# Reading a nanobody interface with ThiS

How can a binder grip a surface where charged side chains sit beside greasy ones? The sulfur carrier protein ThiS from Bacillota poses this problem: its site mixes glutamate, lysine and arginine with valine, isoleucine and tyrosine, so a nanobody must balance pairing charges against covering nonpolar patches.

Target sequence: MVVEVRLYATLRRYTPTRPNGVITVEVPAGITVLDLVKKIEVDPTEIHLIMINGIGCELEKIICDGDRVGLFPPVGGG

Starting nanobody: EVQLLESGGGLVQAGDSLRLSCAASGRLFSEYAMGWFRQAPGKEREFVAAIDRFEGTTYYADSVKGRFTISRDNAKNTVYLQMNSLKPEDTAIYYCAARVGIRPRLIRLPEKYDYWGQGTQVTVSS

In silico complex, binder last:
């Protein structure tokens, strides 16, 4: 399945050639947000808030084809 | 699923140049980091060069720096390896690979690549 991932704030350092922080990835169907985060090599401890299609969720949420996943780091400290 | 097909290998003499191509399937090519690895007989697969997604940063093994150039053409779903000043020690099977991971420090590690081509033989005679 294909998922759009938007990286916010300090997470954008992983995609320096994409100023909007958006990447599109192909992943197996039926995976969770945690599985996606590990697959793209973002450290789960760097994530404070997760949104799928604008709705907040937990790492255990199962992702569907065409979902838009926003990953937000902790605010403060830096 | 991405499928990768290498081409352009062959038998050449030391000092010659070769250009390898890797054609990729699918519409997400620009979203992958791409790498070239090689494996000589009796040796482990080693990193040669990589290019990050989009118009990304390039990375080279010290043994090929200044001689090899990796590039990508996102419109043609193709990654290239221009190999100049070839030496007999460059003799190997060259593999194209693609990865979804985004951490730059891991781009040199073959176990961090998700899709692999069949390989193309490059033989450099003295």
């Amino acid at each position: 399945m294909v998922v759009e991932v938007r990286l916010y704030a300090t997470l954008r350092r992983y995609t320096p050639t994409r100023p909007n922080g958006v990447i599109t990835v192909e992943v197996p169907a039926g995976i969770t947000v945690l599985d996606l985060v590990k697959k793209i090599e973002v450290d789960p401890t760097e994530i404070h808030l997760i949104m799928i299609n604008g709705i907040g969720c937990e790492l255990e949420k199962i992702i569907c084809d065409g979902d838009r996943v926003g990953l937000f780091p902790p605010v403060g400290g830096g | 699923e991405v499928q990768l097909l290498e081409s352009g290998g062959g038998l050449v003499q030391a000092g010659d140049s070769l250009r390898l191509s890797c054609a990729a399937s699918g519409r997400l090519f620009s979203e992958y980091a791409m790498g070239w690895f090689r494996q000589a007989p009796g040796k482990e697969r080693e990193f040669v060069a990589a290019i990050d997604r989009f118009e990304g940063t390039t990375y080279y093994a010290d043994s090929v720096k200044g001689r090899f150039t990796i590039s990508r053409d996102n419109a043609k779903n193709t990654v290239y390896l221009q190999m100049n000043s070839l030496k007999p020690e460059d003799t190997a099977i060259y593999y194209c690979a693609a990865r979804v991971g985004i951490r730059p420090r891991l781009i040199r590690l073959p176990e961090k690549y998700d899709y692999w081509g069949q390989g193309t033989q490059v033989t450099v005679s003295s």

All structures here are computed, as is every verdict on whether binding grows, fades or holds; nothing is measured. Numbering runs sequentially along each chain, with no antibody scheme. Mutations are always in the nanobody, and each variant is compared with the reference, the best design so far.

## The binding loops around target R18, E26 and E41

R53 in CDR2 grazes target T17 and I23, while Y115 in CDR3 grazes target E26. What follows from R to Y at position 53 with Y to E at position 115?

Prediction: Binding is expected to weaken sharply, and no reliable pose emerges. A glutamate near target E26 could be repelled, but either mutation may be responsible.

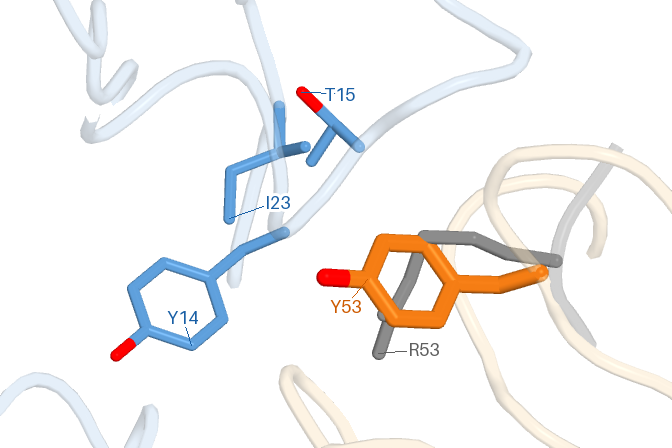
R to Y at position 53, overlaid on the reference pose near target Y14, T15 and I23, with the old side chain gray, the new one orange and the target blue. These views use one predicted model apiece and draw its polar contacts as dashes; some don't hold up in repeat predictions, and the text doesn't count them.

E31 in CDR1 forms a salt bridge with target R18, packs against target I23 and T24, and hydrogen-bonds to the latter's backbone. R99 in CDR3 pairs with target E41. How do E to Y at position 31 and R to L at position 99 fare?

Prediction: The pair is predicted to weaken binding greatly, leaving the placement uncertain. Neither replacement is charged, so the loss of two salt bridges is a plausible cause.

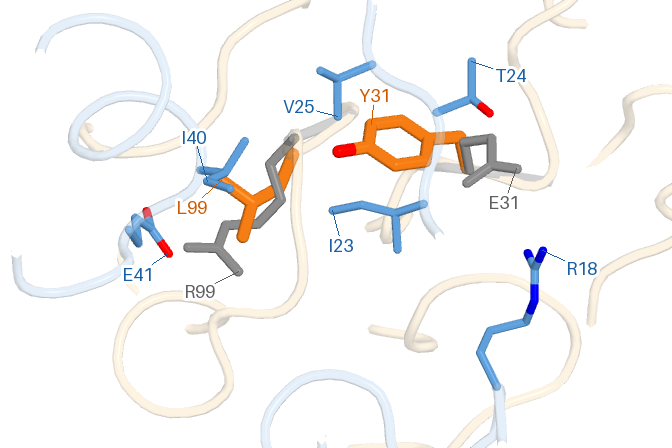
The mutations at positions 31 and 99, overlaid on the reference pose near target R18, T24 and E41.

L28 in CDR1 rests on target V2, T24 and E26. Y32 brushes target E26, and L106 in CDR3 lies against target E41. What about L to F at position 28, Y to W at position 32 and L to I at position 106?

Prediction: Modelled binding is much weaker, with no dependable complex. The larger rings may crowd the target's strands, though no mutation is isolated.

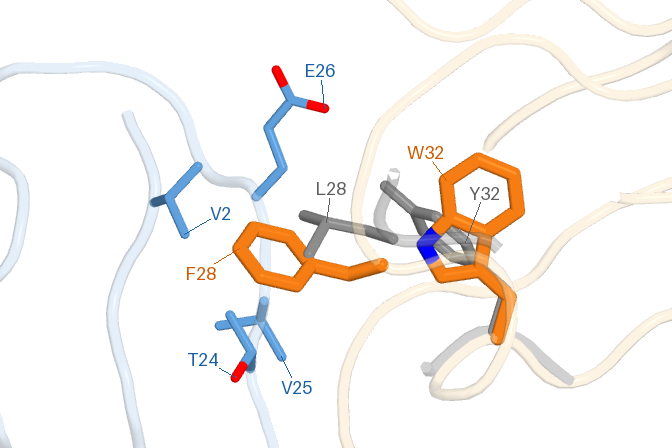
L to F at position 28 and Y to W at position 32, overlaid on the reference pose beside target V2 and T24 to E26.

Y115 makes only glancing contact with target E26. What does Y to R at position 115 do alone?

Prediction: It is predicted to weaken binding severely, and the pose becomes uncertain. Arginine could in principle pair with glutamate, and the contacts offer no explanation.

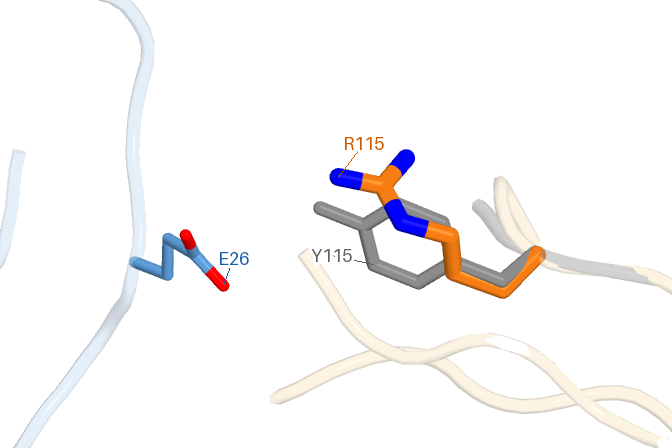
Y to R at position 115, overlaid on the reference pose near target E26.

R53 skims target T17 and I23, and F54 packs against target R18. R103 in CDR3 packs and hydrogen-bonds with target Y14 and E41, and forms a salt bridge with target E46. What comes of R to H at position 53, F to W at position 54 and R to S at position 103?

Prediction: Weaker binding is expected, without a trustworthy pose. Serine gives up reach and tryptophan adds bulk, but the three effects cannot be separated.

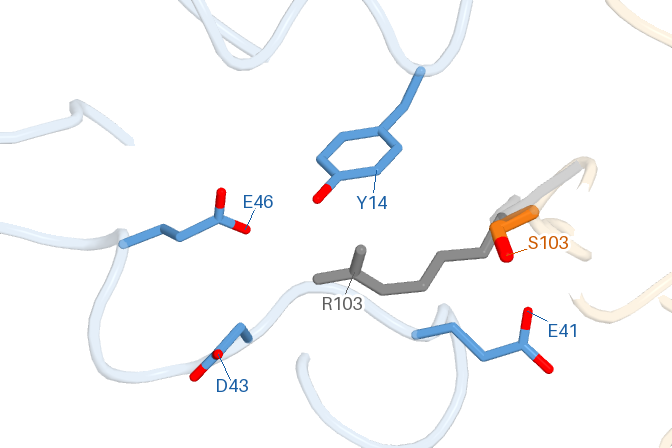
R to S at position 103, overlaid on the reference pose near target Y14, E41, D43 and E46.

## CDR3 and its neighbors at target K39 and E41

G56 in CDR2 lies lightly against target T17, R99 pairs with target E41, and V100 packs against target K39. How does the nanobody take G to S at position 56, R to K at position 99 and V to L at position 100?

Prediction: Computed binding falls steeply, and no convincing placement is found. Lysine keeps the charge, so the cause may lie in side-chain shape or in losing glycine's flexibility.

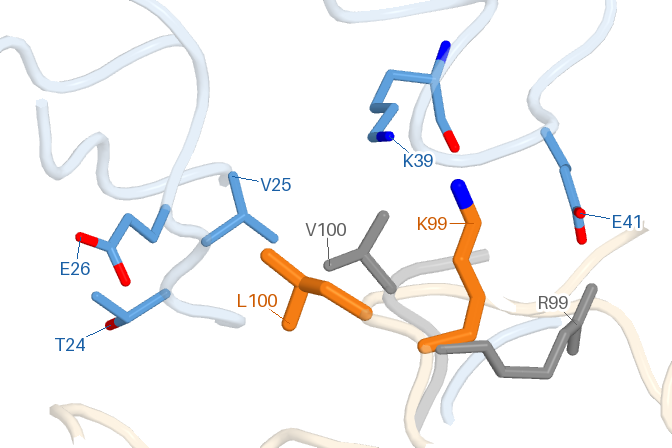
The mutations at positions 99 and 100, overlaid on the reference pose near target V25, K39 and E41.

F54 touches target R18, while R99 and D114 form salt bridges with target E41 and K39, respectively. What happens with F to W at position 54, R to H at position 99 and D to A at position 114?

Prediction: These are predicted to weaken binding heavily, again without a settled pose. Alanine and a mostly neutral histidine probably forfeit both bridges, and tryptophan may also contribute.

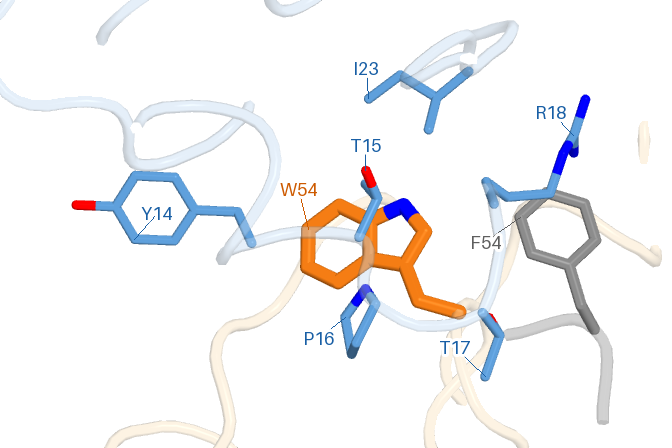
F to W at position 54, overlaid on the reference pose beside target Y14 to R18 and I23.

R103 hydrogen-bonds and packs with target Y14 and E41, and pairs with target E46. What is the effect of R to M at position 103?

Prediction: This mutation is predicted to strengthen binding greatly, and the variant becomes the reference. M103 keeps the packing and its backbone hydrogen bond to target E41, but loses the side-chain polar bonds. The backbones of binder S30 and R53 now bond to target R18, and F54 reaches target T15, while V100 and I102 lose some packing. Removing the arginine may let the nanobody settle closer to that target loop.

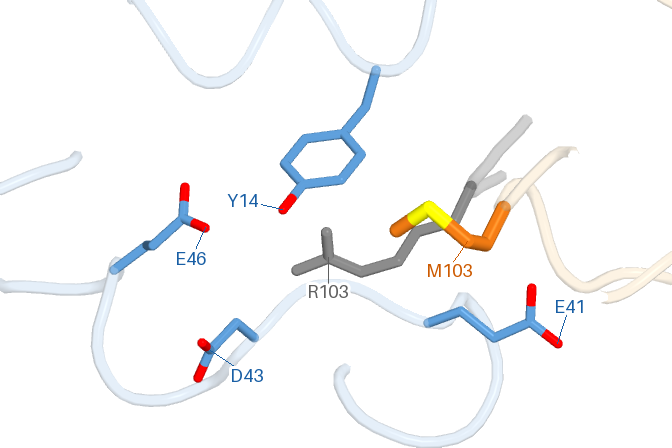
R to M at position 103, with target Y14, E41, D43 and E46.

K112 in CDR3 only just reaches target E41. What follows from K to R at position 112?

Prediction: Binding is expected to be far weaker. R112 gains a salt bridge with target E41 and V100 regains target K39, but the S30 and R53 bonds to target R18 vanish, as does F54's contact with target T15. The local gain seems to cost the fit elsewhere.

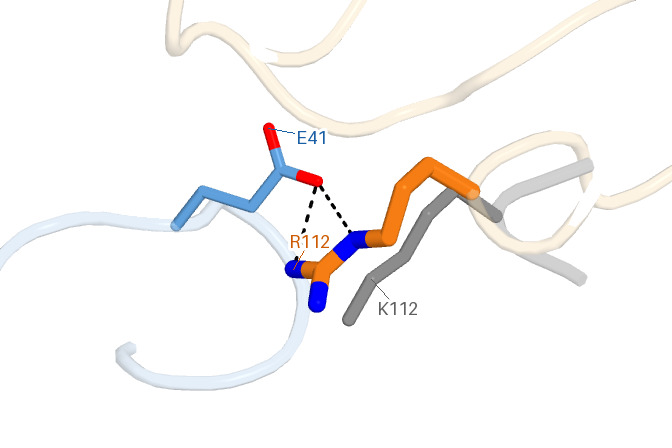
K to R at position 112, with target E41.

In the reference, Y32 hydrogen-bonds to target E26, and K112 grazes target E41. What if Y to F at position 32 accompanies K to R at position 112?

Prediction: Together they are predicted to strengthen binding, and both enter the reference. F32 merely brushes target E26, while R112 bridges to target E41 without sacrificing the bonds to target R18. Only a hydroxyl separates this variant from the previous one, so releasing its hydrogen bond may let both regions fit at once.

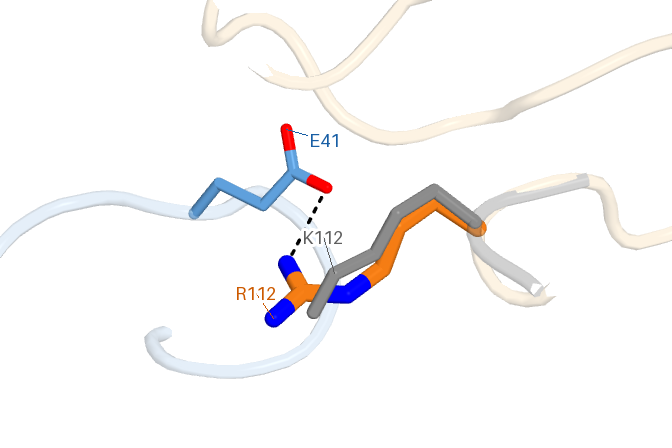
K to R at position 112, with target E41, in the variant carrying F32.

## CDR1 on the target strands

L28 now packs against target V2 and T24. How does L to I at position 28 compare?

Prediction: Modelled binding weakens. I28 adds contacts with target V25 and E26, and binder V2 and R27 also engage. However, hydrogen bonds from binder E1, S30 and E31 to target E26, R18 and T24, respectively, disappear. Isoleucine branches nearer the backbone, which may shift CDR1.

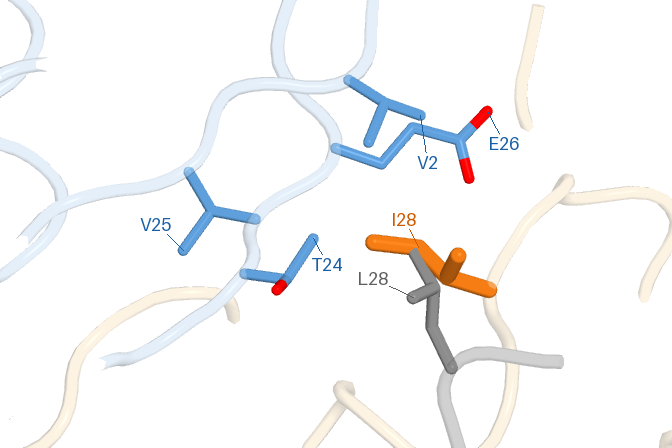
L to I at position 28, with target V2, T24, V25 and E26.

L28 sits on target V2 and T24, and Y115 skims target E26. What about L to I at position 28 with Y to R at position 115?

Prediction: A large loss of binding is predicted. I28 again spreads along the strand, while R115 finds no lasting partner. The E1 and S30 hydrogen bonds go, along with E31's salt bridge to target R18, again suggesting a displaced CDR1.

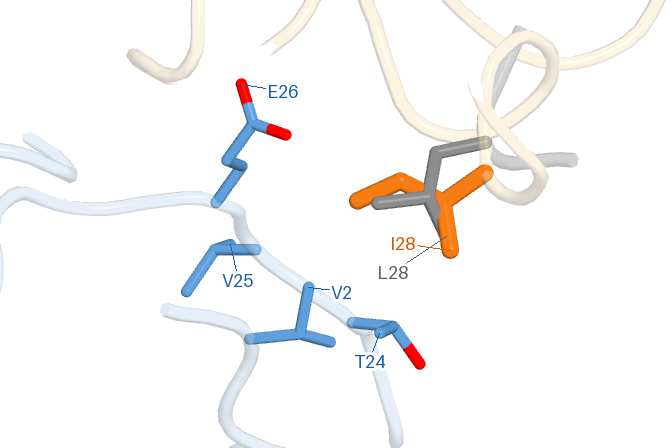
L to I at position 28, with target V2 and T24 to E26, in the variant carrying R115.

## CDR3 beside target Y14 and E41

M103 packs against target Y14 and E41 and bonds to the latter through its backbone. P110 has no steady contact. What comes of M to N at position 103 with P to A at position 110?

Prediction: The combination is predicted to weaken binding substantially. N103 keeps those contacts, A110 stays clear, and I102 gains packing on target I23, I40 and V42. Yet S30 and R53 release target R18, and F54 leaves target T15. Losing proline's rigidity might reshape CDR3, but that effect is not isolated.

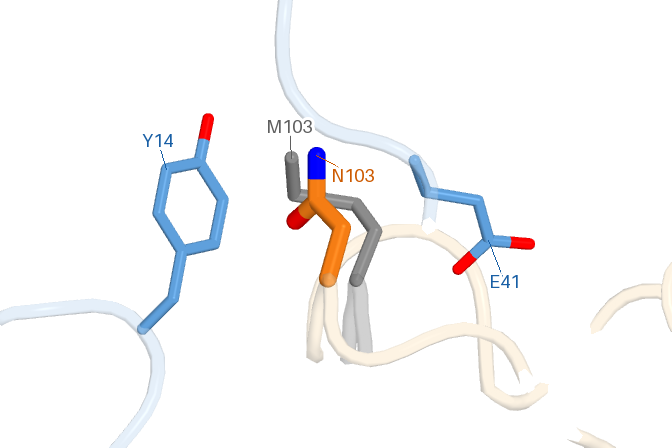
M to N at position 103, with target Y14 and E41.

L28 contacts target V2 and T24, R99 pairs with target E41, and P104 has no lasting partner. How do L to I at position 28, R to K at position 99 and P to V at position 104 fare?

Prediction: Expected binding drops sharply, with no reliable pose. Isoleucine is unfavorable alone and may contribute here too.

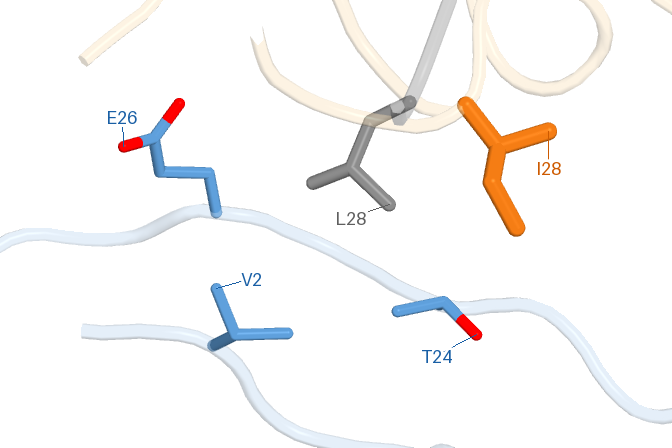
L to I at position 28, overlaid on the reference pose near target V2, T24 and E26.

L28 covers target V2 and T24, while M103 lies against target Y14 and E41. What results from L to I at position 28 with M to N at position 103?

Prediction: Much weaker binding is computed. I28 trades target V2 for V25 and E26, and N103 keeps only target E41. Backbone bonds from S30 and R53 to target R18, and from F54 to target T17, are lost, suggesting a looser hold on that loop.

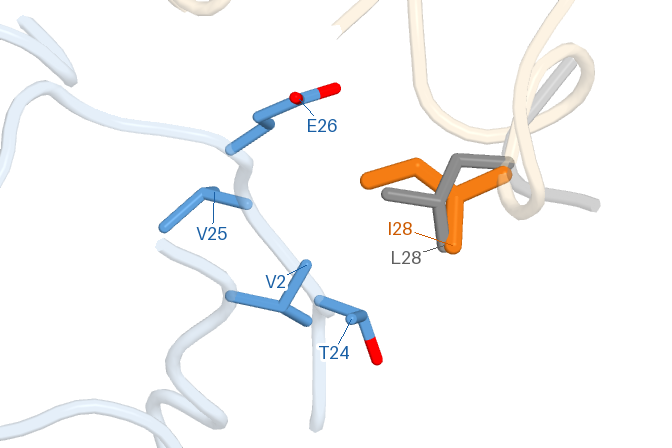
L to I at position 28, with target V2 and T24 to E26, in the variant carrying N103.

M103 touches target Y14 and E41, and its neighbor P104 makes no steady contact. What about M to N at position 103 with P to V at position 104?

Prediction: This pair is predicted to weaken binding. N103 retains its contacts and V104 makes none that last. As in the A110 variant, I102 gains packing while contacts with target R18 and T15 are lost. The contacts do not explain why the penalty is smaller here.

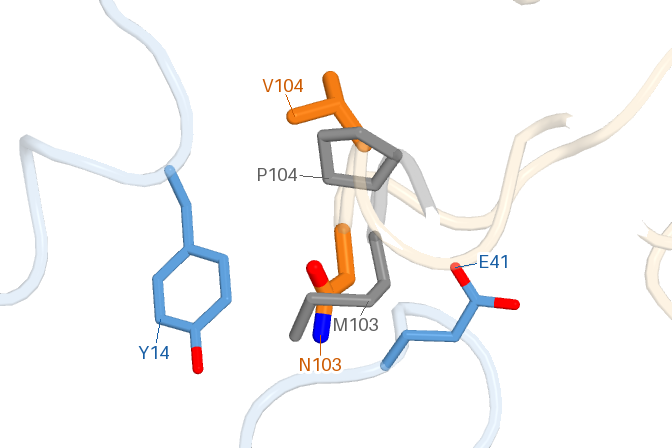
M to N at position 103 and P to V at position 104, with target Y14 and E41.

R99 bridges to target E41, M103 packs against target Y14 and E41, and Y115 brushes target E26. What follows from R to K at position 99, M to N at position 103 and Y to R at position 115?

Prediction: The trio is predicted to strengthen binding and becomes the reference. K99 keeps the bridge, N103 holds target E41 but leaves Y14, and R115 has no steady partner. F54 gains packing on target T17 and I102 on target I23, perhaps offsetting R53's lost bond to target R18 and binder E1's closeness to the like-charged target E26. Each mutation appears earlier in unfavorable variants, so the benefit seems to depend on the combination.

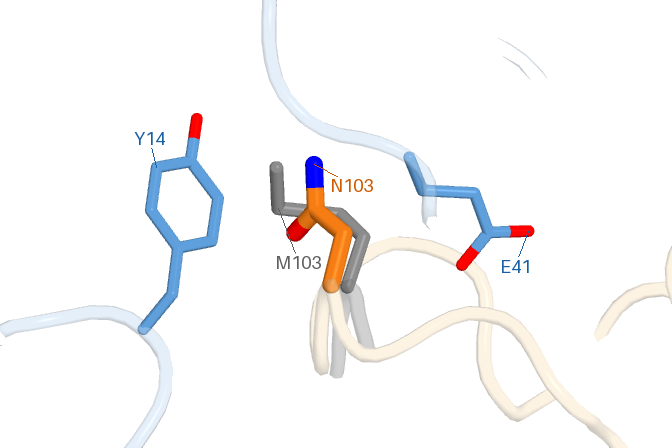
M to N at position 103, with target Y14 and E41, in the variant carrying K99 and R115.

## CDR1 and CDR2 along the target R18 loop

E31 pairs with target R18, and both packs and hydrogen-bonds with target T24. E55 in CDR2 rests on target P16. What happens with E to L at position 31 and E to T at position 55?

Prediction: Binding is expected to weaken greatly. L31 keeps only the packing on target T24, and T55 skims target P16 and T17. Despite new contacts along the strand, S30 releases target R18 and F54 leaves target P16. Leucine cannot replace glutamate's polar bonds, a likely factor, though T55 may share responsibility.

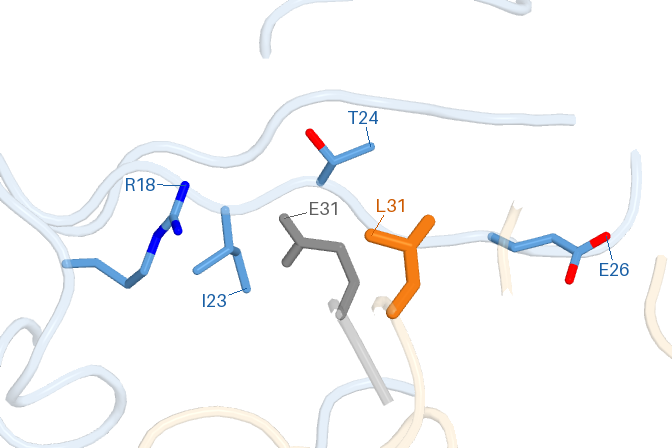
E to L at position 31, with target R18, I23, T24 and E26.

## What ThiS asks of a binder

The best design carries F32, K99, N103, R112 and R115. Its modelled interface is confident, and it is predicted to bind far more strongly than the starting nanobody.

Final nanobody: EVQLLESGGGLVQAGDSLRLSCAASGRLFSEFAMGWFRQAPGKEREFVAAIDRFEGTTYYADSVKGRFTISRDNAKNTVYLQMNSLKPEDTAIYYCAAKVGINPRLIRLPERYDRWGQGTQVTVSS

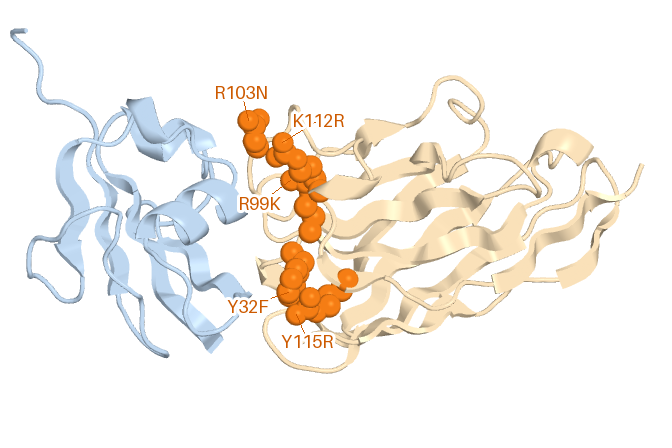
The final complex, with the target pale blue, the binder pale orange and side chains that differ from the start as orange spheres.

The predictions favor a firm hold on the target loop from T15 to R18. Binder E31 supplies an acid for target R18, S30 a backbone hydrogen bond, and F54 a ring spread across the loop. Every variant with a defined pose that loses the S30 bond has weaker predicted binding.

In CDR3, they favor positive side chains at positions 99 and 112 facing target E41, the latter alongside F32, and an acid at 114 facing target K39. Nonpolar V100, I102 and L106 provide packing, while the backbones at 102 and 103 bond to target I40 and E41. Position 103 does better with methionine than arginine, and takes asparagine well only alongside K99 and R115. Leucine is preferred to isoleucine at position 28, over target V2 and T24.

The predictions discourage combinations that remove the charges at 31, 99 or 114, enlarge the rings at 32 or 54, or replace the CDR3 prolines, although these changes are never tested singly. Above all, they argue against gaining a local contact at the cost of the hold on target R18.